The patch this binder covers is built around short strands and their connecting loops, with helices at the edges. It mixes greasy side chains with polar and charged ones, and it belongs to a nucleotidyltransferase from a Pseudomonadota bacterium.

Target: MVLAEPISVALEVAAVLERLGVRFGLGGSVASSVYGVPRSTHDVDLVAELERQHVAPLVDALALHFHVDADLVREAVERGSSFNAIHLATMMKVDVFVSTGSAFHRRELARLRSITVEGRVLPVVSPEDIVVEKLRCFRLGGGASERQWRDAVAVLRVQGPRLDASYLREWAAALGVPDDLERALAEAADNDS

Starting minibinder: RSLLEEARELFEELRALFRRFEASGGNDERLFRSLDRFMERFADFYIKNPSFRDPRQRRNSERNRLFRRFLKLYNRWLRIERRRRGRRR

Folding the sequences together gives this model.
């Protein structure tokens, strides 16, 4: 399975977050592979409700198998940004995005899906939220990332009528990508001939 | 040339390039792109050569010390890359 290595790395981080009582979800390419067309990836993305008290124990728990910078973790938690942990055995990058109290982040965490992956149940960001995030990443990259675009379209195509279209439109507009969403929806609706 | 000698040379090249980039105030686009390519190449070197990445054996060996020094620069680079590109997930 093309997701075996990323899932294995995600499980290591997930176990630490679970022990700390931190709410989290798998995002990025792993999530879009779950809902759309699987592809290999060198990145694992997580959203996590990390607070100041979690910094030291998270860094200590990860240190055996990951390279992680305690100062950068603390900064990410304080500013609501992100940090990297580098998995030593594979060099896979784990990007951890600190969930803030924003309206979108609260909705994202409230909408996590429990998905069985490699025989384990893991919380995964919803397919609607992944589409919107992929389109946002596409736009922030100047519209050049064909991979982010294809991931978003694949989720739209595979999930089809199961998606909440009004939710998609609301949050695409809120995050500045309403036109990108309409283009992606049109592409997904085309016969893939 | 041995694998260890190759790793030393790559690391010194990386350090020199990183220093030039920092001396430019972090504004030289050609140096930024050169660093971006170099970081991927050097990460690939470590992927292909797992003996450099064994944290449980020979922690004080030169191979492990070079790897740890690379990781410090790589993590600094990822922060710079993220800020400059405005990247989220």
């Amino acid at each position: 399975m093309v997701l075996a290595e990323p899932i294995s790395v995600a499980l290591e981080v997930a176990a630490v977050l679970e022990r700390l009582g931190v709410r989290f979800g798998l995002g990025g390419s792993v999530a879009s592979s779950v809902y759309g067309v699987p592809r290999s990836t060198h990145d694992v993305d997580l959203v996590a409700e990390l607070e100041r008290q979690h910094v030291a124990p998270l860094v200590d728990a990860l240190a055996l198998h990951f390279h992680v910078d305690a100062d950068l973790v603390r900064e990410a938690v304080e500013r609501g940004s992100s940090f990297n942990a580098i998995h030593l055995a594979t060099m896979m990058k784990v990007d951890v995005f600190v969930s803030t109290g924003s309206a979108f982040h609260r909705r994202e965490l409230a909408r996590l899906r429990s998905i069985t992956v490699e025989g384990r149940v893991l919380p995964v960001v919803s397919p609607e939220d992944i589409v919107v995030e992929k389109l946002r990443c596409f736009r922030l990259g100047g519209g050049a990332s064909e991979r982010q675009w294809r991931d978003a379209v694949a989720v739209l195509r595979v999930q089809g009528p199961r998606l909440d279209a009004s939710y998609l439109r609301e949050w695409a507009a809120a995050l500045g990508v309403p036109d990108d969403l309409e283009r992606a929806l049109a592409e997904a609706a085309d016969n893939d001939s | 040339r041995s694998l260890l000698e190759e790793a030393r040379e790559l690391f010194e090249e990386l350090r020199a390039l990183f220093r030039r980039f920092e001396a430019s105030g972090g504004n030289d686009e050609r140096l930024f792109r050169s660093l971006d390519r170099f970081m991927e190449r050097f990460a690939d070197f470590y992927i292909k050569n797992p003996s450099f990445r064994d944290p449980r054996q020979r922690r004080n060996s030169e191979r492990n010390r070079l790897f740890r020094r690379f990781l410090k620069l790589y993590n600094r680079w990822l922060r710079i890359e993220r800020r400059r590109r405005g990247r989220r997930r």

Every structure and outcome here comes from modelling, so treat each as plausible but untested.

The binder's third helix supplies most of the starting contacts, running past the target's H67, S82, N84 and I86. Its second helix and the following loop meet the target's L88, A89 and M91. Each step applies mutations to the binder, starting from the running best and compared with it.

Step 1 pairs F67->E with R87->Y. F67 rests on the target's L88 and M91, while R87 has no stable partner. The predicted effect is strongly negative, and the binder cannot be placed with confidence. Putting a charge against two greasy side chains is the likelier culprit.

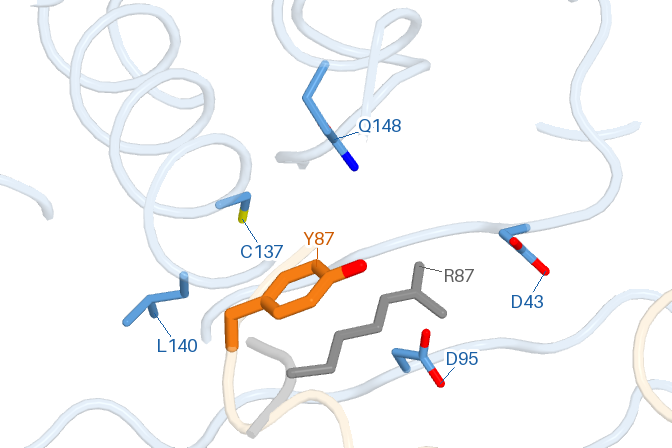
R87->Y near the target's D95, C137 and L140, with the old side chain gray, the new one orange and target residues blue. Dashes in these pictures mark polar contacts in a single prediction; a bond that most other predictions lack is treated as absent in the text.

Step 2 makes F70->E and R82->Y. F70 grazes the target's M91, and R82 hydrogen-bonds to its S82 and N84. The pair is inferior by the score. Neither replacement holds a contact, and the lost hydrogen bonds or the new charge could be responsible.

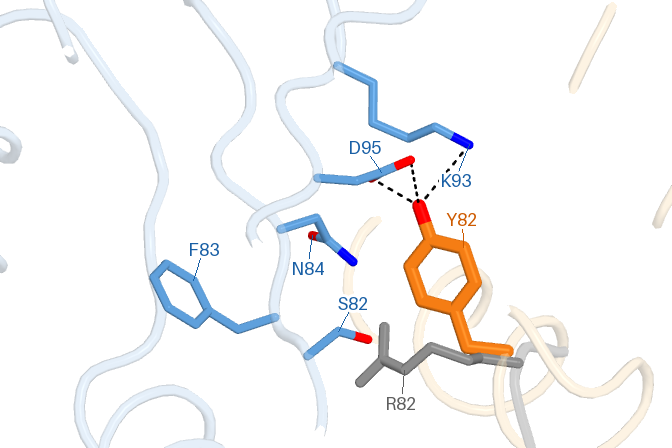
R82->Y beside the target's S82, N84 and D95.

In step 3, F70->Y accompanies L71->I, which changes a leucine lying against the target's H67 and I86. By the score, the result is far inferior, with no reliable pose. Both changes look mild, and the contacts offer no explanation.

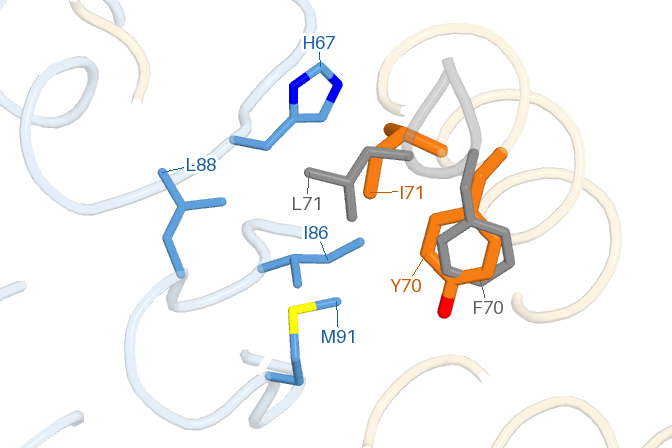
L71->I and F70->Y with the target's H67, I86, L88 and M91.

Step 4 combines L71->R and R82->D, replacing that same leucine and the arginine bonded to the target's S82 and N84. The predicted effect is sharply negative, and the docking becomes uncertain. Arginine may suit the greasy contact poorly, and aspartate is short and cannot normally donate hydrogen bonds.

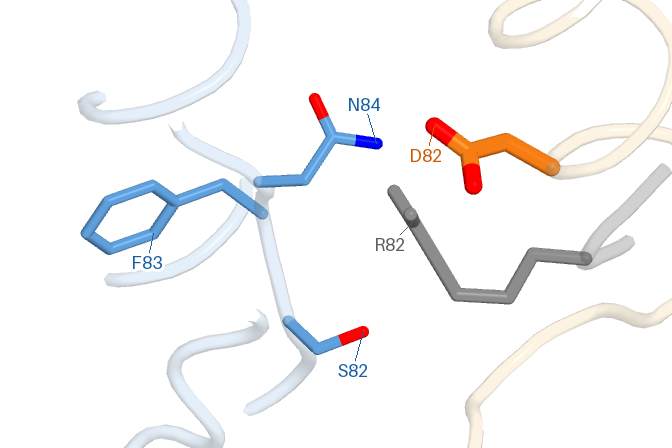
R82->D beside the target's S82, F83 and N84.

Step 5 brings A43->I and R53->M. A43 has no regular contact, while R53 touches the target's M91 and hydrogen-bonds to the backbone of L88 and A89. This design is inferior by the score. Both new side chains meet M91, and the binder's R87 gains a salt bridge to the target's D95, but these apparently fail to replace the backbone bonds.

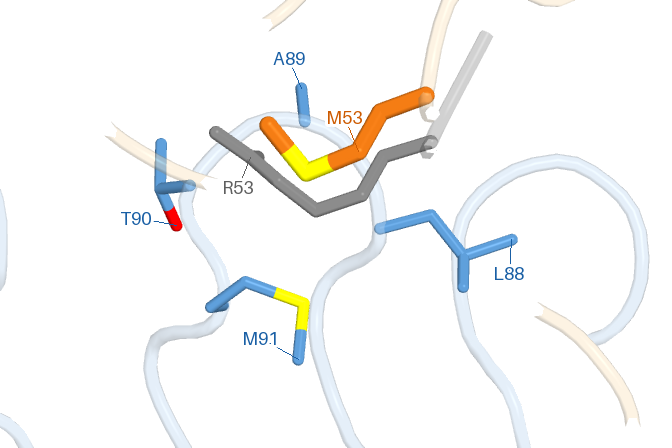
R53->M at the target's L88, A89, T90 and M91.

Step 6 joins F70->Y, at the edge of the target's M91, to Y74->W, whose tyrosine lies on the target's I86 and K93. The predicted effect is heavily negative, leaving no trustworthy pose. Tryptophan may be too bulky, though F70->Y is shared with step 3 and could explain both results.

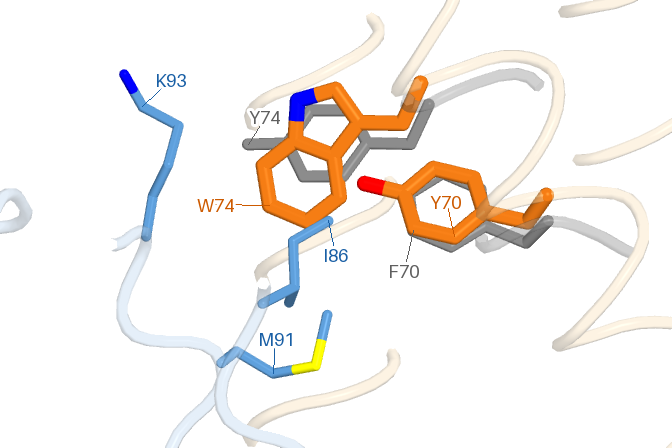
Y74->W and F70->Y with the target's I86, M91 and K93.

I47->G and Y74->E make up step 7. The old residues cover the target's M91 and its I86 and K93, respectively. The variant is far inferior by the score and has no dependable placement. Both mutations remove nonpolar surface, and glycine may also loosen the second helix.

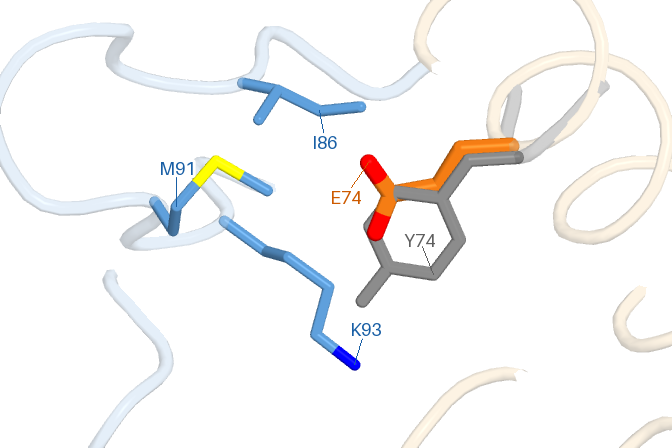
Y74->E near the target's I86, M91 and K93, with the variant laid onto the earlier pose.

Step 8 tries R53->L, at the arginine holding the target's L88 and A89 backbone, with R79->E, at one leaning on the target's L72. The predicted effect is very negative, and no convincing complex forms. Leucine cannot make those hydrogen bonds, and glutamate may be repelled by the target's nearby E75.

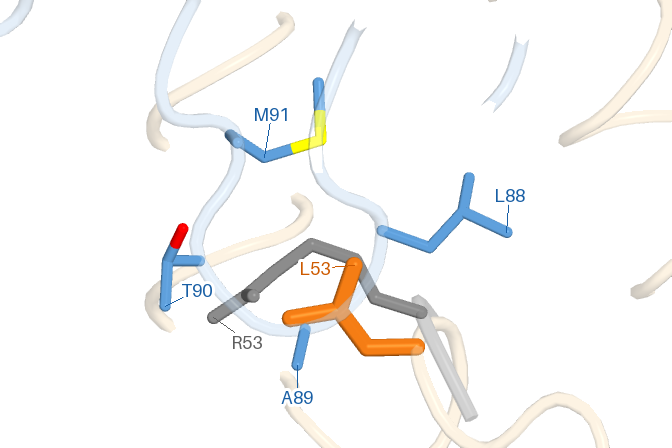
R53->L at the target's L88, A89, T90 and M91.

Step 9 introduces N75->F and L78->Y. N75 touches the target's H67, and L78 sits among its N84, I86 and K93. The score rates this far inferior, and the pose is unresolved. Two rings may crowd a closely fitting stretch of helix.

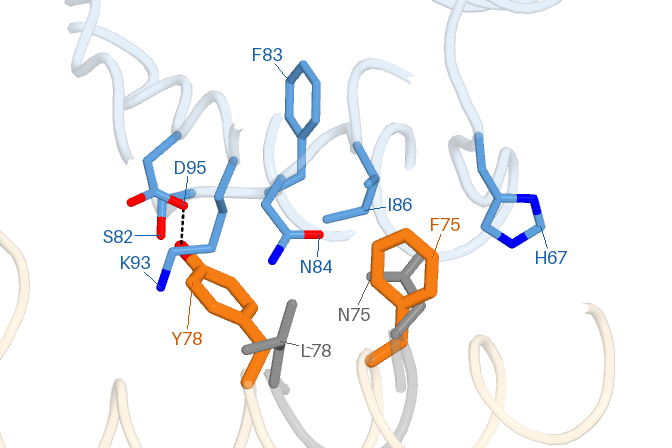
N75->F and L78->Y with the target's H67, N84, I86 and K93.

In step 10, R79->W and R82->Y replace the arginines that meet the target's L72 and its S82 and N84. The predicted effect is about neutral. W79 brushes the target's E75, S82 and N84, while Y82 rests on S82 and F97. Packing may offset the missing hydrogen bonds, so tyrosine at 82 is not always costly.

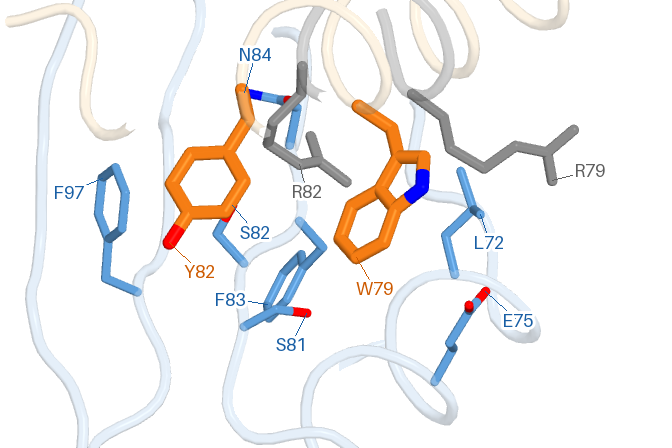
R82->Y and R79->W with the target's E75, S82, N84 and F97.

Step 11 makes I47->K, over the target's M91, and R82->K, at its S82 and N84. The predicted effect is positive, and both lysines enter the running best. K47 still covers M91 and adds a salt bridge to the target's E5. K82 bonds to S82 and N84, pairs with the target's D95 and touches F97. Elsewhere, the binder's E40 pairs with the target's K93, and the binder's R87 with its D45 and D95. Better charge matching probably helps, though neither lysine can be credited alone.

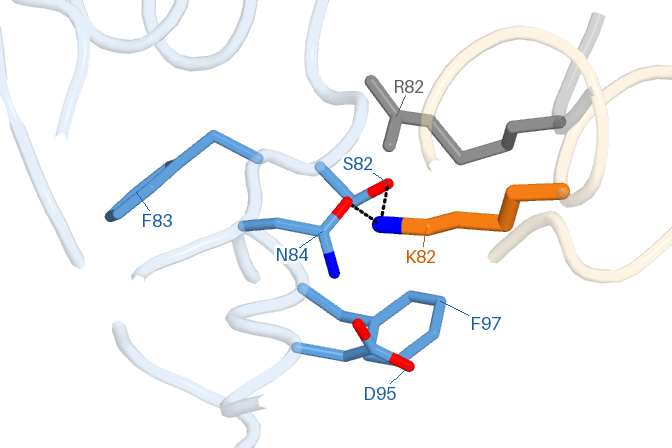
R82->K with the target's S82, N84, D95 and F97.

Step 12 applies E40->D and L78->F to two residues touching the target's K93, with L78 also meeting N84 and I86. It proves inferior by the score. D40 loses the salt bridge, perhaps for lack of reach, although the binder's E81 picks one up. F78 loses I86, and the binder's K82 lets go of N84, suggesting that the ring disturbs the fit.

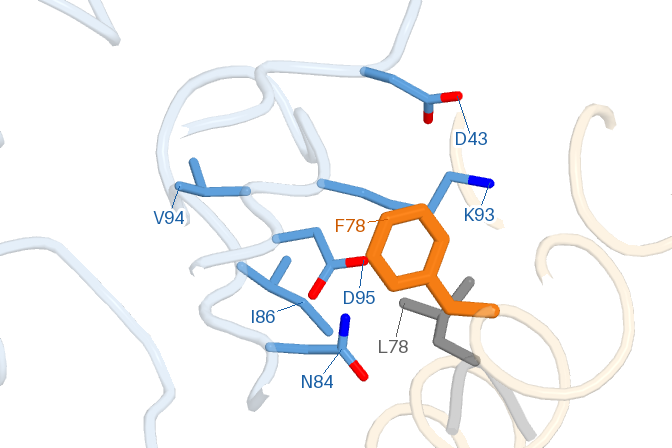
L78->F among the target's N84, I86, K93 and D95.

Step 13 pairs L71->V, on the target's H67 and I86, with R89->K, where arginine touches the target's F97 and H105 and forms salt bridges to E108 and E133. The score is essentially unchanged. V71 keeps both contacts and adds the target's L88 and M91, while K89 retains only F97. Gains and losses may cancel, and a branched side chain evidently can fit at 71.

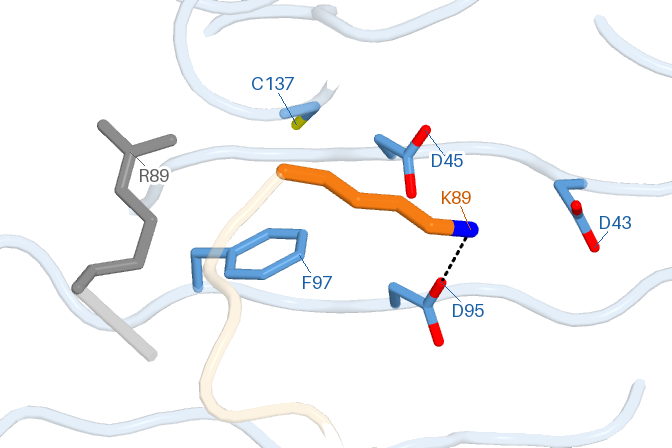
R89->K near the target's D95, F97 and C137, with the old binder laid onto the new pose.

Step 14 tests E40->T and K72->H. E40 pairs with the target's K93, and K72 skims its H67. The predicted effect is negligible. H72 lightly touches the target's H67 and D69, and the salt bridges from the binder's 40 and 47 disappear, suggesting that neither is essential.

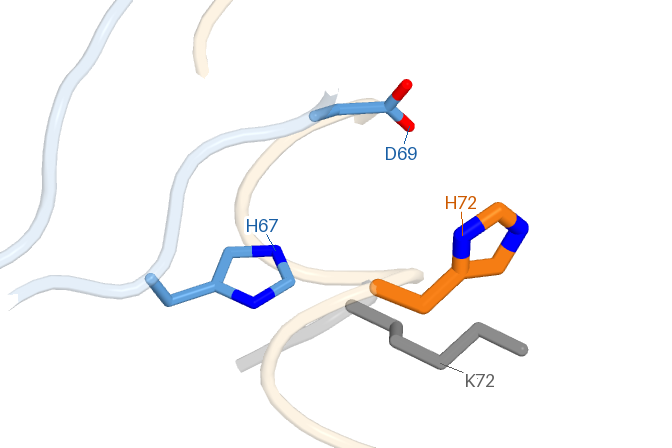
K72->H beside the target's H67 and D69.

Step 15 makes Y46->F and F67->Y. Y46 just reaches the target's M91, and F67 lies on L88 and M91. Superior by the score, this becomes the running best. F46 settles against M91, while Y67 keeps its packing and hydrogen-bonds to the L88 backbone, as the binder's R53 releases it. The binder's N75 also gains a bond to the target's N84 backbone. Closer packing and the new bonds plausibly share the credit.

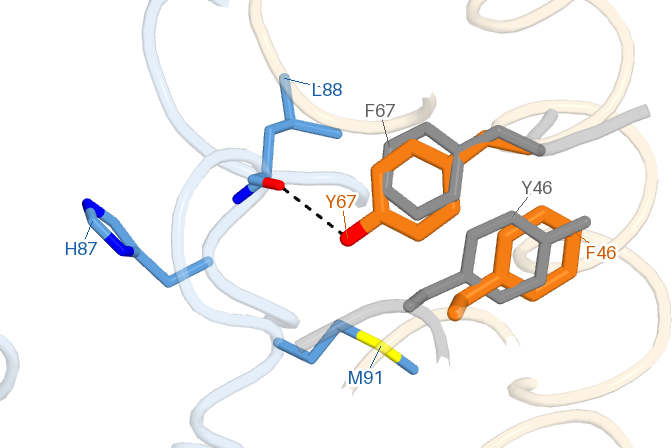
F67->Y and Y46->F with the target's H87, L88 and M91.

In step 16, Y67->I alters that contact with the target's L88 and M91, and K82->N replaces the lysine holding its S82 and D95. The predicted effect is strongly negative. The binder shifts, I67 finds no lasting partner, and N82 only grazes the target's S82, N84 and D95. Both replacements are probably too short to do the old jobs.

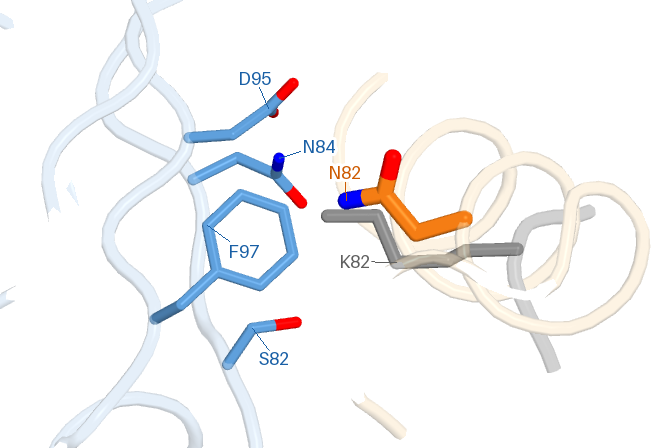
K82->N with the target's S82, N84, D95 and F97.

Step 17 combines D54->H and R87->G. D54 has no consistent contact, and R87 now only skims the target's F97. The score stays about level, so neither is kept. H54 brushes the target's A89, and G87 its F97, C137 and L140. Such light contacts seem to matter little.

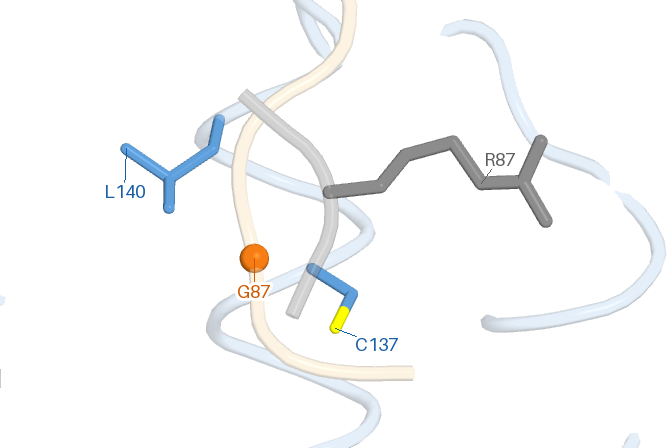
R87->G near the target's C137 and L140.

Step 18 couples D54->H, at that unengaged loop position, with R79->S, where arginine touches the target's L72 and pairs with E75. The predicted effect is positive, and both are kept. H54 now rests on the target's A89, and S79 keeps L72 without the salt bridge. The smaller residue may let the binder sit better, but the contacts don't settle why the pair helps.

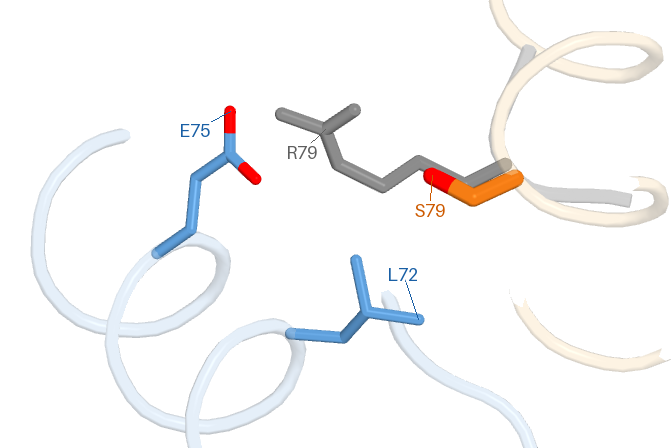
R79->S beside the target's L72 and E75.

The overall best carries Y46->F, I47->K, D54->H, F67->Y, R79->S and R82->K. It is far superior to the start by the score, with a confidently modelled interface.

Final binder: RSLLEEARELFEELRALFRRFEASGGNDERLFRSLDRFMERFADFFKKNPSFRHPRQRRNSERNRLYRRFLKLYNRWLSIEKRRRGRRR

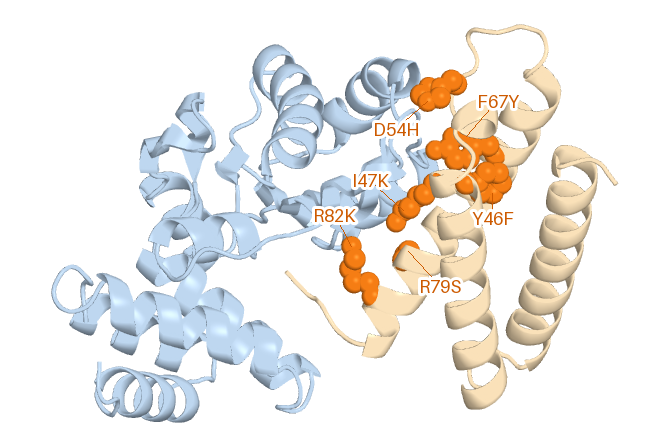
The final complex, with the target pale blue, the binder pale orange and the side chains that differ from the start as orange spheres.

The predictions favor covering the target's L88 and M91 while hydrogen-bonding to the backbone nearby. On the binder, that means phenylalanine at 46, a long side chain such as lysine at 47, arginine at 53 and tyrosine at 67. Around the target's H67, I86 and K93, they favor leucine or valine at binder position 71, tyrosine at 74, asparagine at 75 and leucine at 78.

The target's acidic residues suit positive partners on the binder: K82 for D95, R83 for E75, and R89 for E108 and E133. Not every salt bridge is needed, though, and binder positions 40, 79 and 87 tolerate small residues.

Since mutations came in pairs, the warnings are tentative. The predictions disfavor acids on the binder's greasy face, tyrosine at 70, larger rings at 74, 75 and 78, nonpolar replacements for R53, and short side chains at 67 and 82.